The surface this antibody covers on the Streptomyces gas vesicle protein has two parts. One is the face of a helix, presenting a tryptophan, leucines and a glutamate. Beside it run strands that offer aromatic side chains, an aspartate and backbone groups available for hydrogen bonding.

Target sequence: MGHDRRRNAAVRTAAVALAARLAELTGIAPRITDEPHAVRIEADVTDAALRRWTELLAVLERGTDYGVTNAPSGQVAWMRIESPRRGPRL

Starting antibody Fv: VH: EVQLVESGAEVKKPGSSVKVSCKASGYTFNMYLMHWVRQAPGQGLEWMGGIVPALGRAYYAQKFQGRVTITADESTSTAYMELSSLRSEDTAVYYCARFNFSINGAFDVWGQGTTVTVSS VL: QSALTQPASVSGSLGQSVTISCTGTSSDIGGYNYVSWYQQHPGKAPNLMIYETNRRSGVSNRFSGSKSGNTASLTISGLQAEDEADYYCSSRVSSRRYVFGGGTKLTVL

Binder residues are marked HC for the heavy chain or LC for the light chain, and unmarked residues belong to the target. Numbering runs sequentially along each chain, without a standard antibody scheme. All structures and binding outcomes here come from computational prediction, and none has been measured.

At the start, the HC loops cover the helix, with HC F101 reaching across to the strands, while the LC loops make mostly polar contacts on and around the strands. Each variant is compared with the baseline, the best design so far, and its mutations are kept only if it improves on that design.

## Variant 1: LC R92I

LC R92, in CDR-L3, hydrogen bonds to the backbone of Y66. With isoleucine in its place, predicted affinity falls. The new residue finds no lasting contact, although LC Y32 picks up packing against R40. A hydrocarbon side chain cannot donate the lost hydrogen bond, which probably explains the cost.

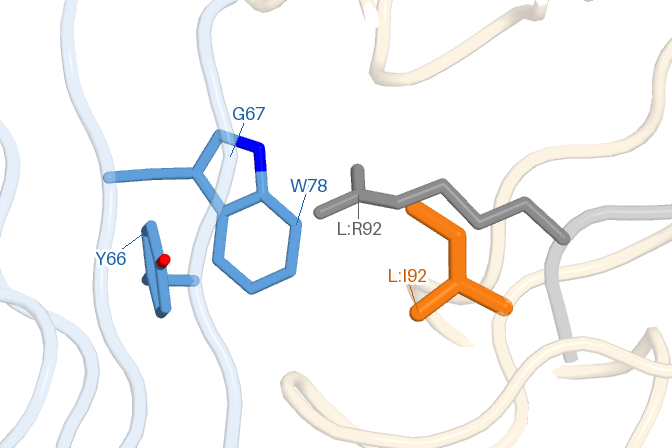
LC R92I near Y66, G67 and W78, with the old side chain in gray, the new one in orange and target residues in blue. These views use one predicted model apiece and draw its polar contacts as dashes; only those that persist from model to model count as bonds in the text.

## Variant 2: LC S94P

Proline replaces LC S94, which only grazes D65. The modelled interaction is about as strong as before, so the baseline stays. Proline makes no stable contact, and neighboring LC S95 loses its hold on D65 and Y66. Meanwhile, LC R92 gains a salt bridge to D65 and LC R96 settles against Y66, so gains and losses may cancel.

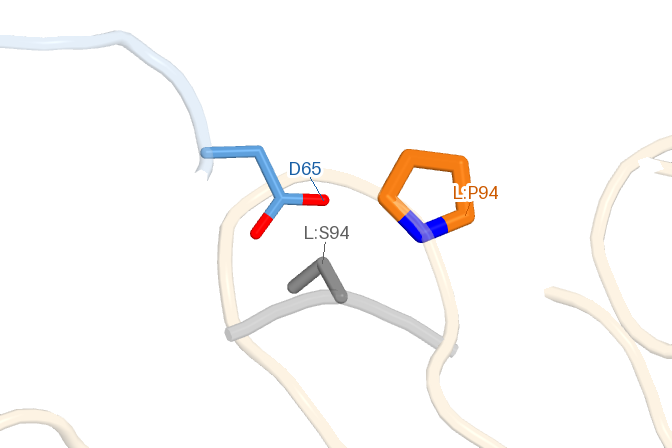
LC S94P beside target residue D65.

## Variant 3: HC R57H

HC R57, in CDR-H2, forms a salt bridge with E61 on the helix. The histidine variant is predicted to bind worse. Shorter and usually neutral, histidine hardly reaches E61. The hydrogen bonds from HC Y59 to E61 and from LC S95 to D65 also go, as does HC F101's packing on W53, suggesting that the salt bridge helps seat the wider interface.

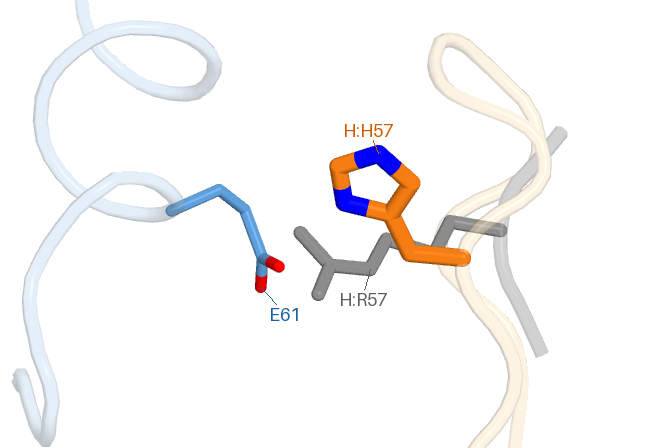
HC R57H beside target residue E61.

## Variant 4: LC R92Q and LC S95N

LC R92 bonds to the Y66 backbone, while LC S95 hydrogen bonds to D65 and rests against Y66. Changing them to glutamine and asparagine gives what is expected to be a weaker binder. LC Q92 has no regular partner, LC N95 just brushes T64, and LC R96 loses its bond to the T64 backbone. Polarity alone seems insufficient here, though the cost cannot be divided between the mutations.

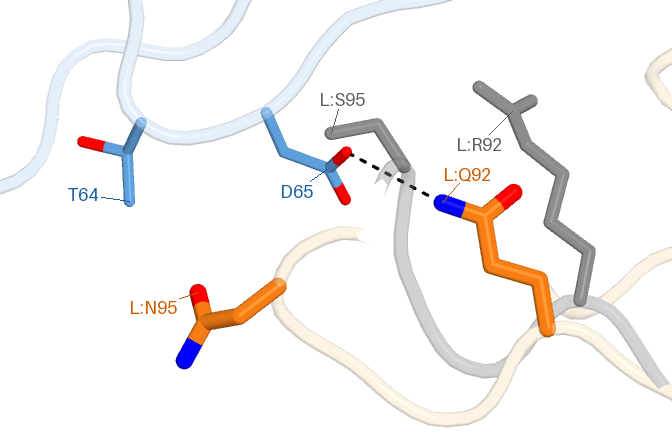
LC S95N and LC R92Q with T64 and D65, the old binder overlaid on the new pose.

## Variant 5: HC S102R and LC R96N

HC S102, in CDR-H3, bonds through its backbone to N70. LC R96 bonds to the backbones of E61, G63 and T64 and forms a salt bridge with E61. With arginine and asparagine in their respective places, predicted affinity falls sharply. No reliable pose emerges, so there are no new contacts to read. Asparagine may be too short for the old network, or arginine may crowd the strand.

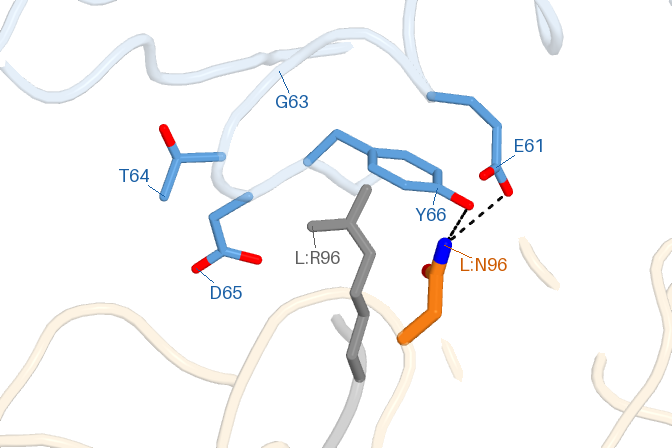
LC R96N with E61, G63, T64, D65 and Y66.

## Variant 6: LC Y34F and LC R92Y

This pair removes the hydroxyl of LC Y34, which hydrogen bonds to T69, and swaps tyrosine for LC R92, the partner of the Y66 backbone. The variant is predicted to bind far worse. Its placement on the target is uncertain. Lost hydrogen bonding along the strand is a plausible cause, but neither mutation is isolated.

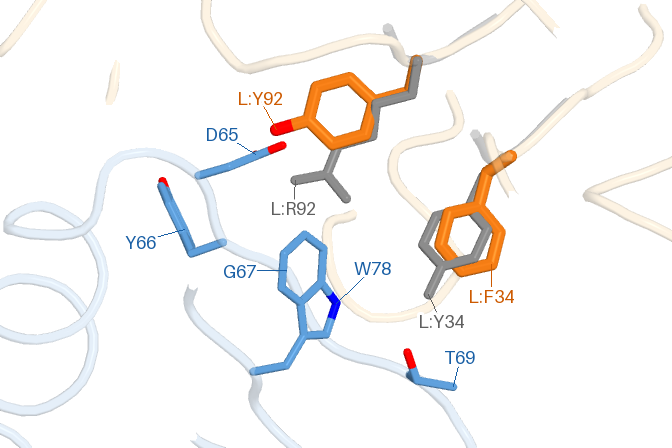
LC Y34F and LC R92Y, overlaid on the earlier design's pose, with D65, Y66, G67, T69 and W78.

## Variant 7: HC V52L

HC V52, in CDR-H2, lies against L57. When it is lengthened to leucine, the modelled interaction gets weaker. Leucine still meets L57 and now touches E61 too, while LC R96 loses its bond to the G63 backbone. The extra bulk may disturb the polar network around E61.

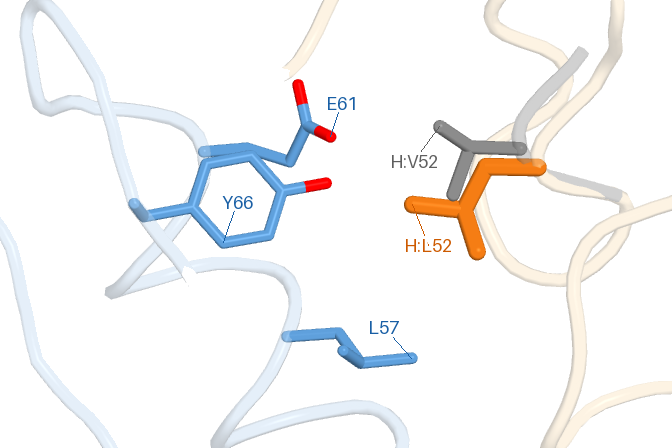
HC V52L with L57, E61 and Y66.

## Variant 8: HC N30W and LC Y32Q

Tryptophan replaces HC N30, whose backbone bonds to W53. Glutamine replaces LC Y32, which hydrogen bonds to D65 and R80 and leans on R80. Predicted affinity falls. HC W30 trades the backbone bond for packing against W53, and LC Q32 only skims E35 and R40. Either change could be responsible.

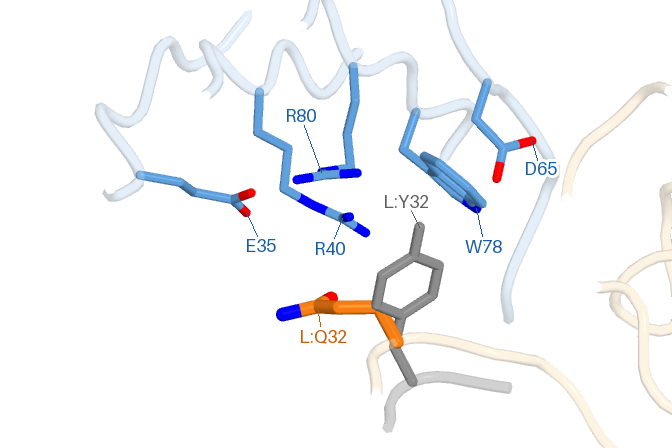
LC Y32Q with E35, R40, D65, W78 and R80.

## Variant 9: LC R96K

Lysine preserves the charge of LC R96, which pairs with E61 and bonds to the backbones of E61, G63 and T64. Predicted affinity is essentially unchanged, and the mutation is not kept. Lysine holds the E61 and G63 backbones but loses T64 and the salt bridge, while LC R92 gains a salt bridge to D65. Another long, positive donor apparently does much of the same job.

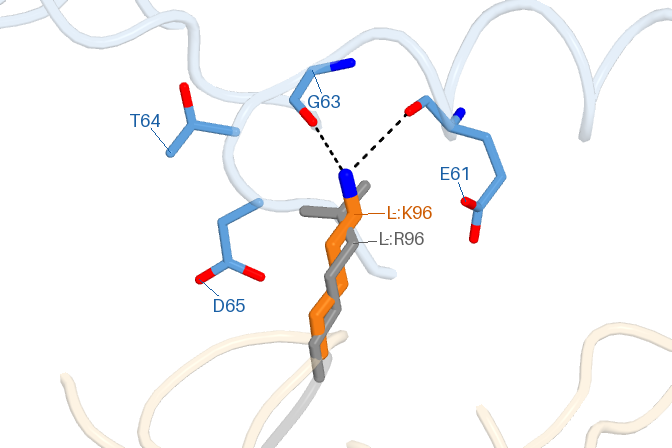
LC R96K with E61, G63, T64 and D65.

## Variant 10: HC S102Y and LC R92N

HC S102, bonded through its backbone to N70, becomes tyrosine, and LC R92, bonded to the Y66 backbone, becomes asparagine. The result is expected to be a much weaker binder. Without a trustworthy pose, contacts cannot explain why. Added bulk at the first site and lost reach at the second are both candidates.

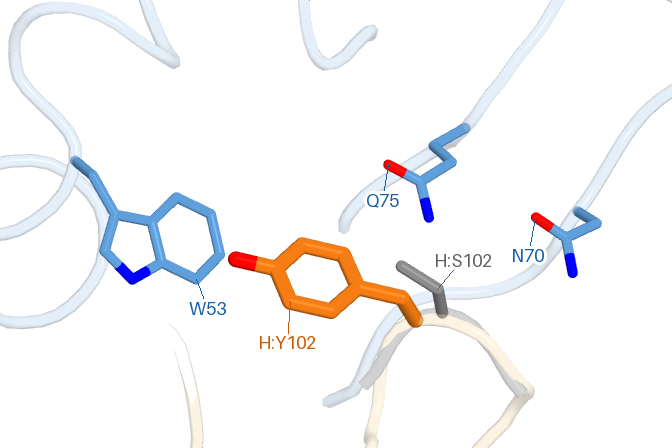
HC S102Y with W53, N70 and Q75.

## Variant 11: HC F101Y and HC S102D

HC F101 nestles among W53, L57, Y66 and V68, next to the bond between HC S102 and N70. With tyrosine and aspartate at these positions, the modelled interaction gets weaker. HC Y101 gains a backbone-to-backbone bond with V68 but stops packing against Y66, and HC D102 bonds to Q75 instead of N70. A hydroxyl may suit this greasy patch poorly, though the added charge could equally be the cause.

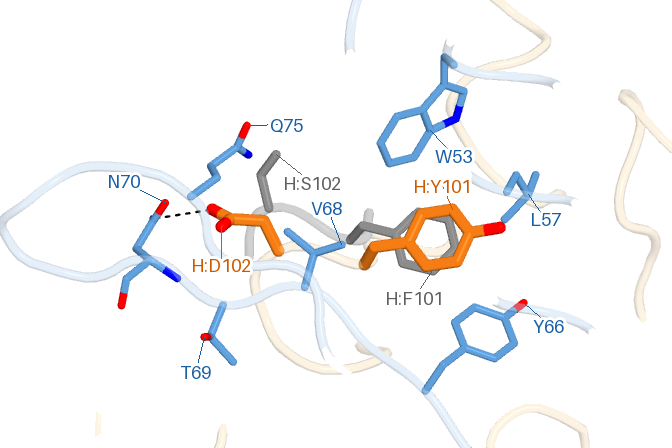
HC F101Y and HC S102D with W53, L57, Y66, V68, T69, N70 and Q75.

## Variant 12: HC M31L

HC M31, in CDR-H1, rests on W53. The leucine variant is predicted to bind worse. Leucine keeps that packing and adds a backbone bond to W53, but HC V52 loses touch with L57. A branched side chain may seat the heavy chain differently on the helix.

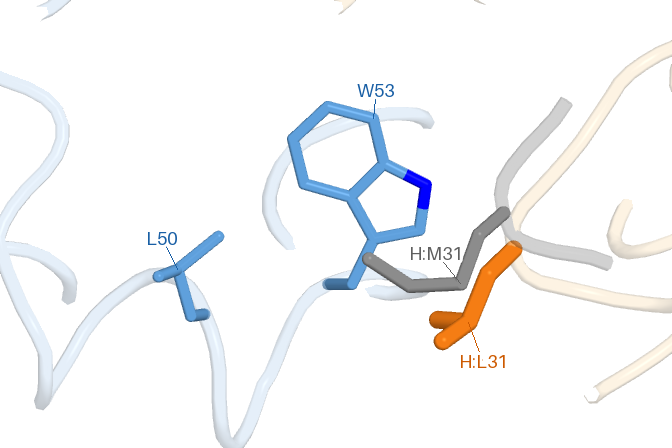
HC M31L with L50 and W53.

## Variant 13: HC M31V

The smaller valine now replaces HC M31 against W53. Predicted affinity falls here too. Valine still meets W53, but HC L55 comes away from L57. Both branched replacements cost a contact with L57, hinting that flexible methionine can fit the tryptophan without displacing CDR-H2.

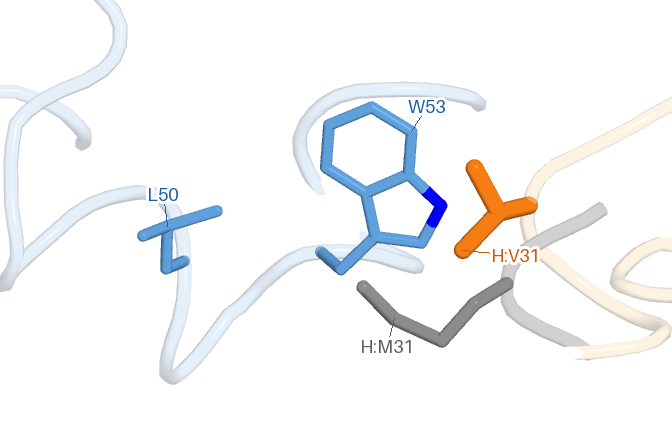
HC M31V with L50 and W53.

## Variant 14: HC L33N and LC Y32N

Asparagine replaces both HC L33, which lightly touches Y66, and LC Y32, which bonds to D65 and R80 and lies against R80. Predicted affinity rises, and this variant becomes the baseline, with both mutations carried forward.

HC N33 still only grazes Y66, LC N32 has no persistent contact, and HC V52 no longer packs against L57. These contacts do not explain the gain, and neither mutation can take sole credit. They do suggest that the tyrosine's bonds are dispensable in this setting.

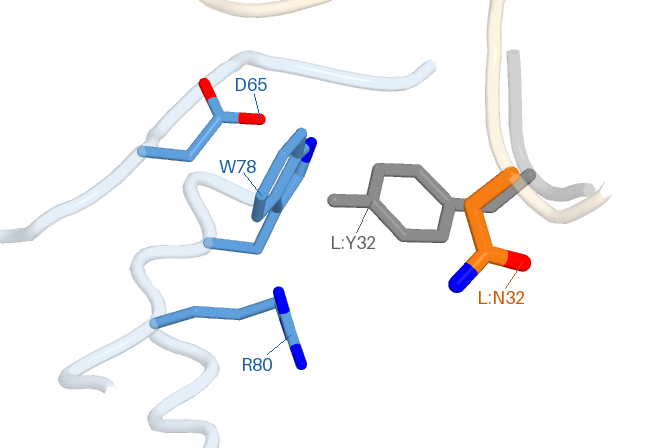
LC Y32N with D65, W78 and R80.

## Variant 15: HC N104P

HC N104, in CDR-H3, makes glancing contact with V68 and T69. With proline there, the design is predicted to bind better and becomes the baseline. Proline itself only brushes V68 and N70, but HC S102 gains a hydrogen bond to Q75. Because proline restricts the backbone, it may hold the loop in a shape that suits the strands.

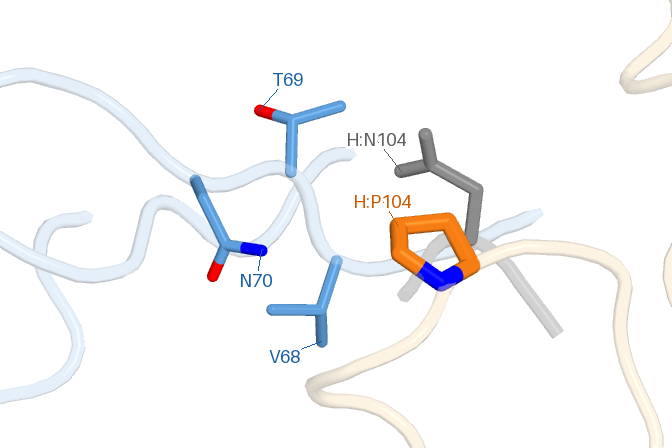
HC N104P with V68, T69 and N70.

## Variant 16: HC S102D and LC R92W

In this baseline, HC S102 bonds to N70 and Q75, while LC R92 pairs with D65, bonds to the Y66 backbone and lies against W78. With aspartate and tryptophan in their places, the modelled interaction gets much weaker.

The binder shifts on the target. HC D102 has no consistent contact, and LC W92 sits on G67 and V68. HC Y59 now meets Y66 and LC N32 engages N70, but LC Y34 loses a bond to W78 and LC S95 lets go of D65. The new contacts apparently cannot replace the polar ones lost.

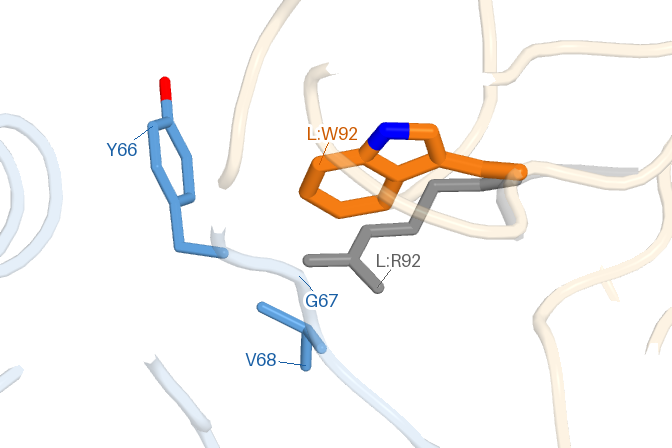
LC R92W with Y66, G67 and V68, the old binder overlaid on the new pose.

## Variant 17: LC R96Y

Tyrosine replaces LC R96, the partner of the E61 side chain and the E61, G63 and T64 backbones. Predicted affinity drops steeply, and the binder cannot be placed with confidence. Since lysine was tolerated in the earlier baseline, this site probably needs a flexible, positive donor where the helix ends.

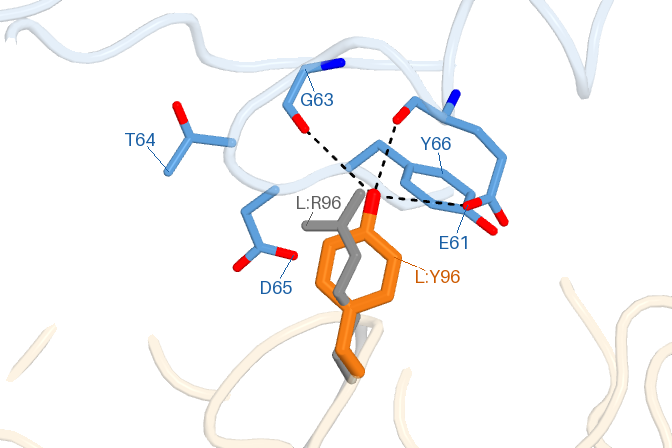
LC R96Y with E61, G63, T64, D65 and Y66.

## Variant 18: HC S102D and LC Y98P

HC S102, bonded to N70 and Q75, becomes aspartate, and LC Y98, which has no stable target contact, becomes proline. This is expected to be a far weaker binder, and it has no dependable pose to inspect. Proline could distort CDR-L3, or aspartate could be poorly accommodated at the interface.

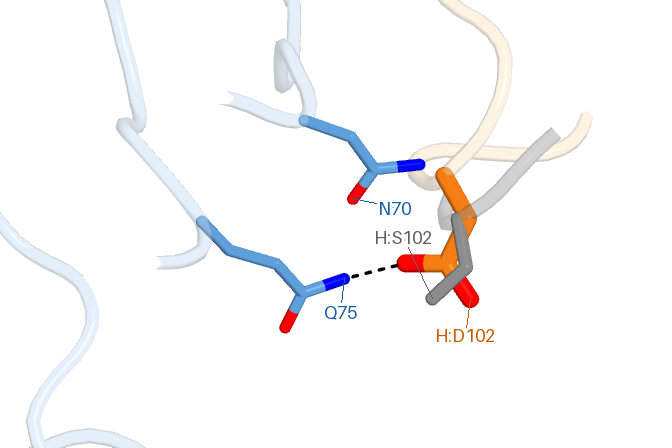
HC S102D with N70 and Q75.

## The resulting design

The best design is variant 15, which carries HC L33N, HC N104P and LC Y32N. It is predicted to bind far better than the starting antibody, and its interface is modelled with confidence.

Final sequence: VH: EVQLVESGAEVKKPGSSVKVSCKASGYTFNMYNMHWVRQAPGQGLEWMGGIVPALGRAYYAQKFQGRVTITADESTSTAYMELSSLRSEDTAVYYCARFNFSIPGAFDVWGQGTTVTVSS VL: QSALTQPASVSGSLGQSVTISCTGTSSDIGGNNYVSWYQQHPGKAPNLMIYETNRRSGVSNRFSGSKSGNTASLTISGLQAEDEADYYCSSRVSSRRYVFGGGTKLTVL

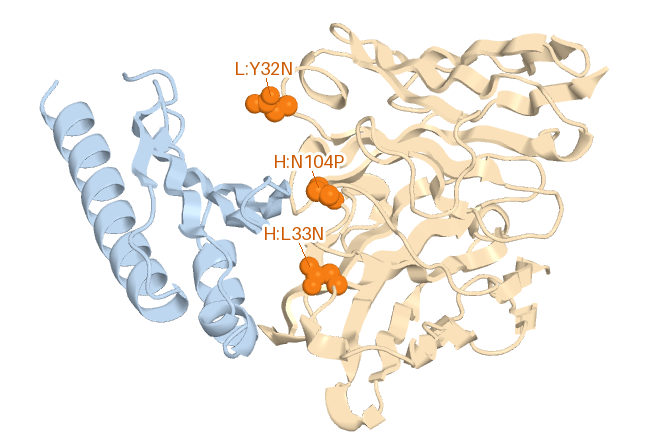
The whole final complex, with the target in pale blue, the binder in pale orange and the side chains changed from the start as orange spheres.

## What this target wants

On the helix, the predictions favor closely fitted hydrophobic side chains: methionine at HC 31 against W53, leucine at HC 55 over L57 and A58, and phenylalanine at HC 101 bridging to Y66 and V68. Around the acidic residues and nearby backbone, they favor long, positive donors. HC R57 pairs with E61, supported by HC Y59. LC R92 engages D65, Y66 and W78, and either arginine or lysine at LC 96 meets the end of the helix.

Along the strands, LC Y34, LC S95 and HC S102 supply hydrogen bonds. Serine looks the safest choice at HC 102, since every variant replacing it is predicted to bind worse, though each also carries another mutation. The predicted gains come from residues that end up with little direct contact: proline at HC 104, and the asparagines at HC 33 and LC 32 taken together.

The predictions argue against neutral replacements for the arginines at HC 57, LC 92 and LC 96, against branched side chains at HC 31, and against extra bulk at HC 52.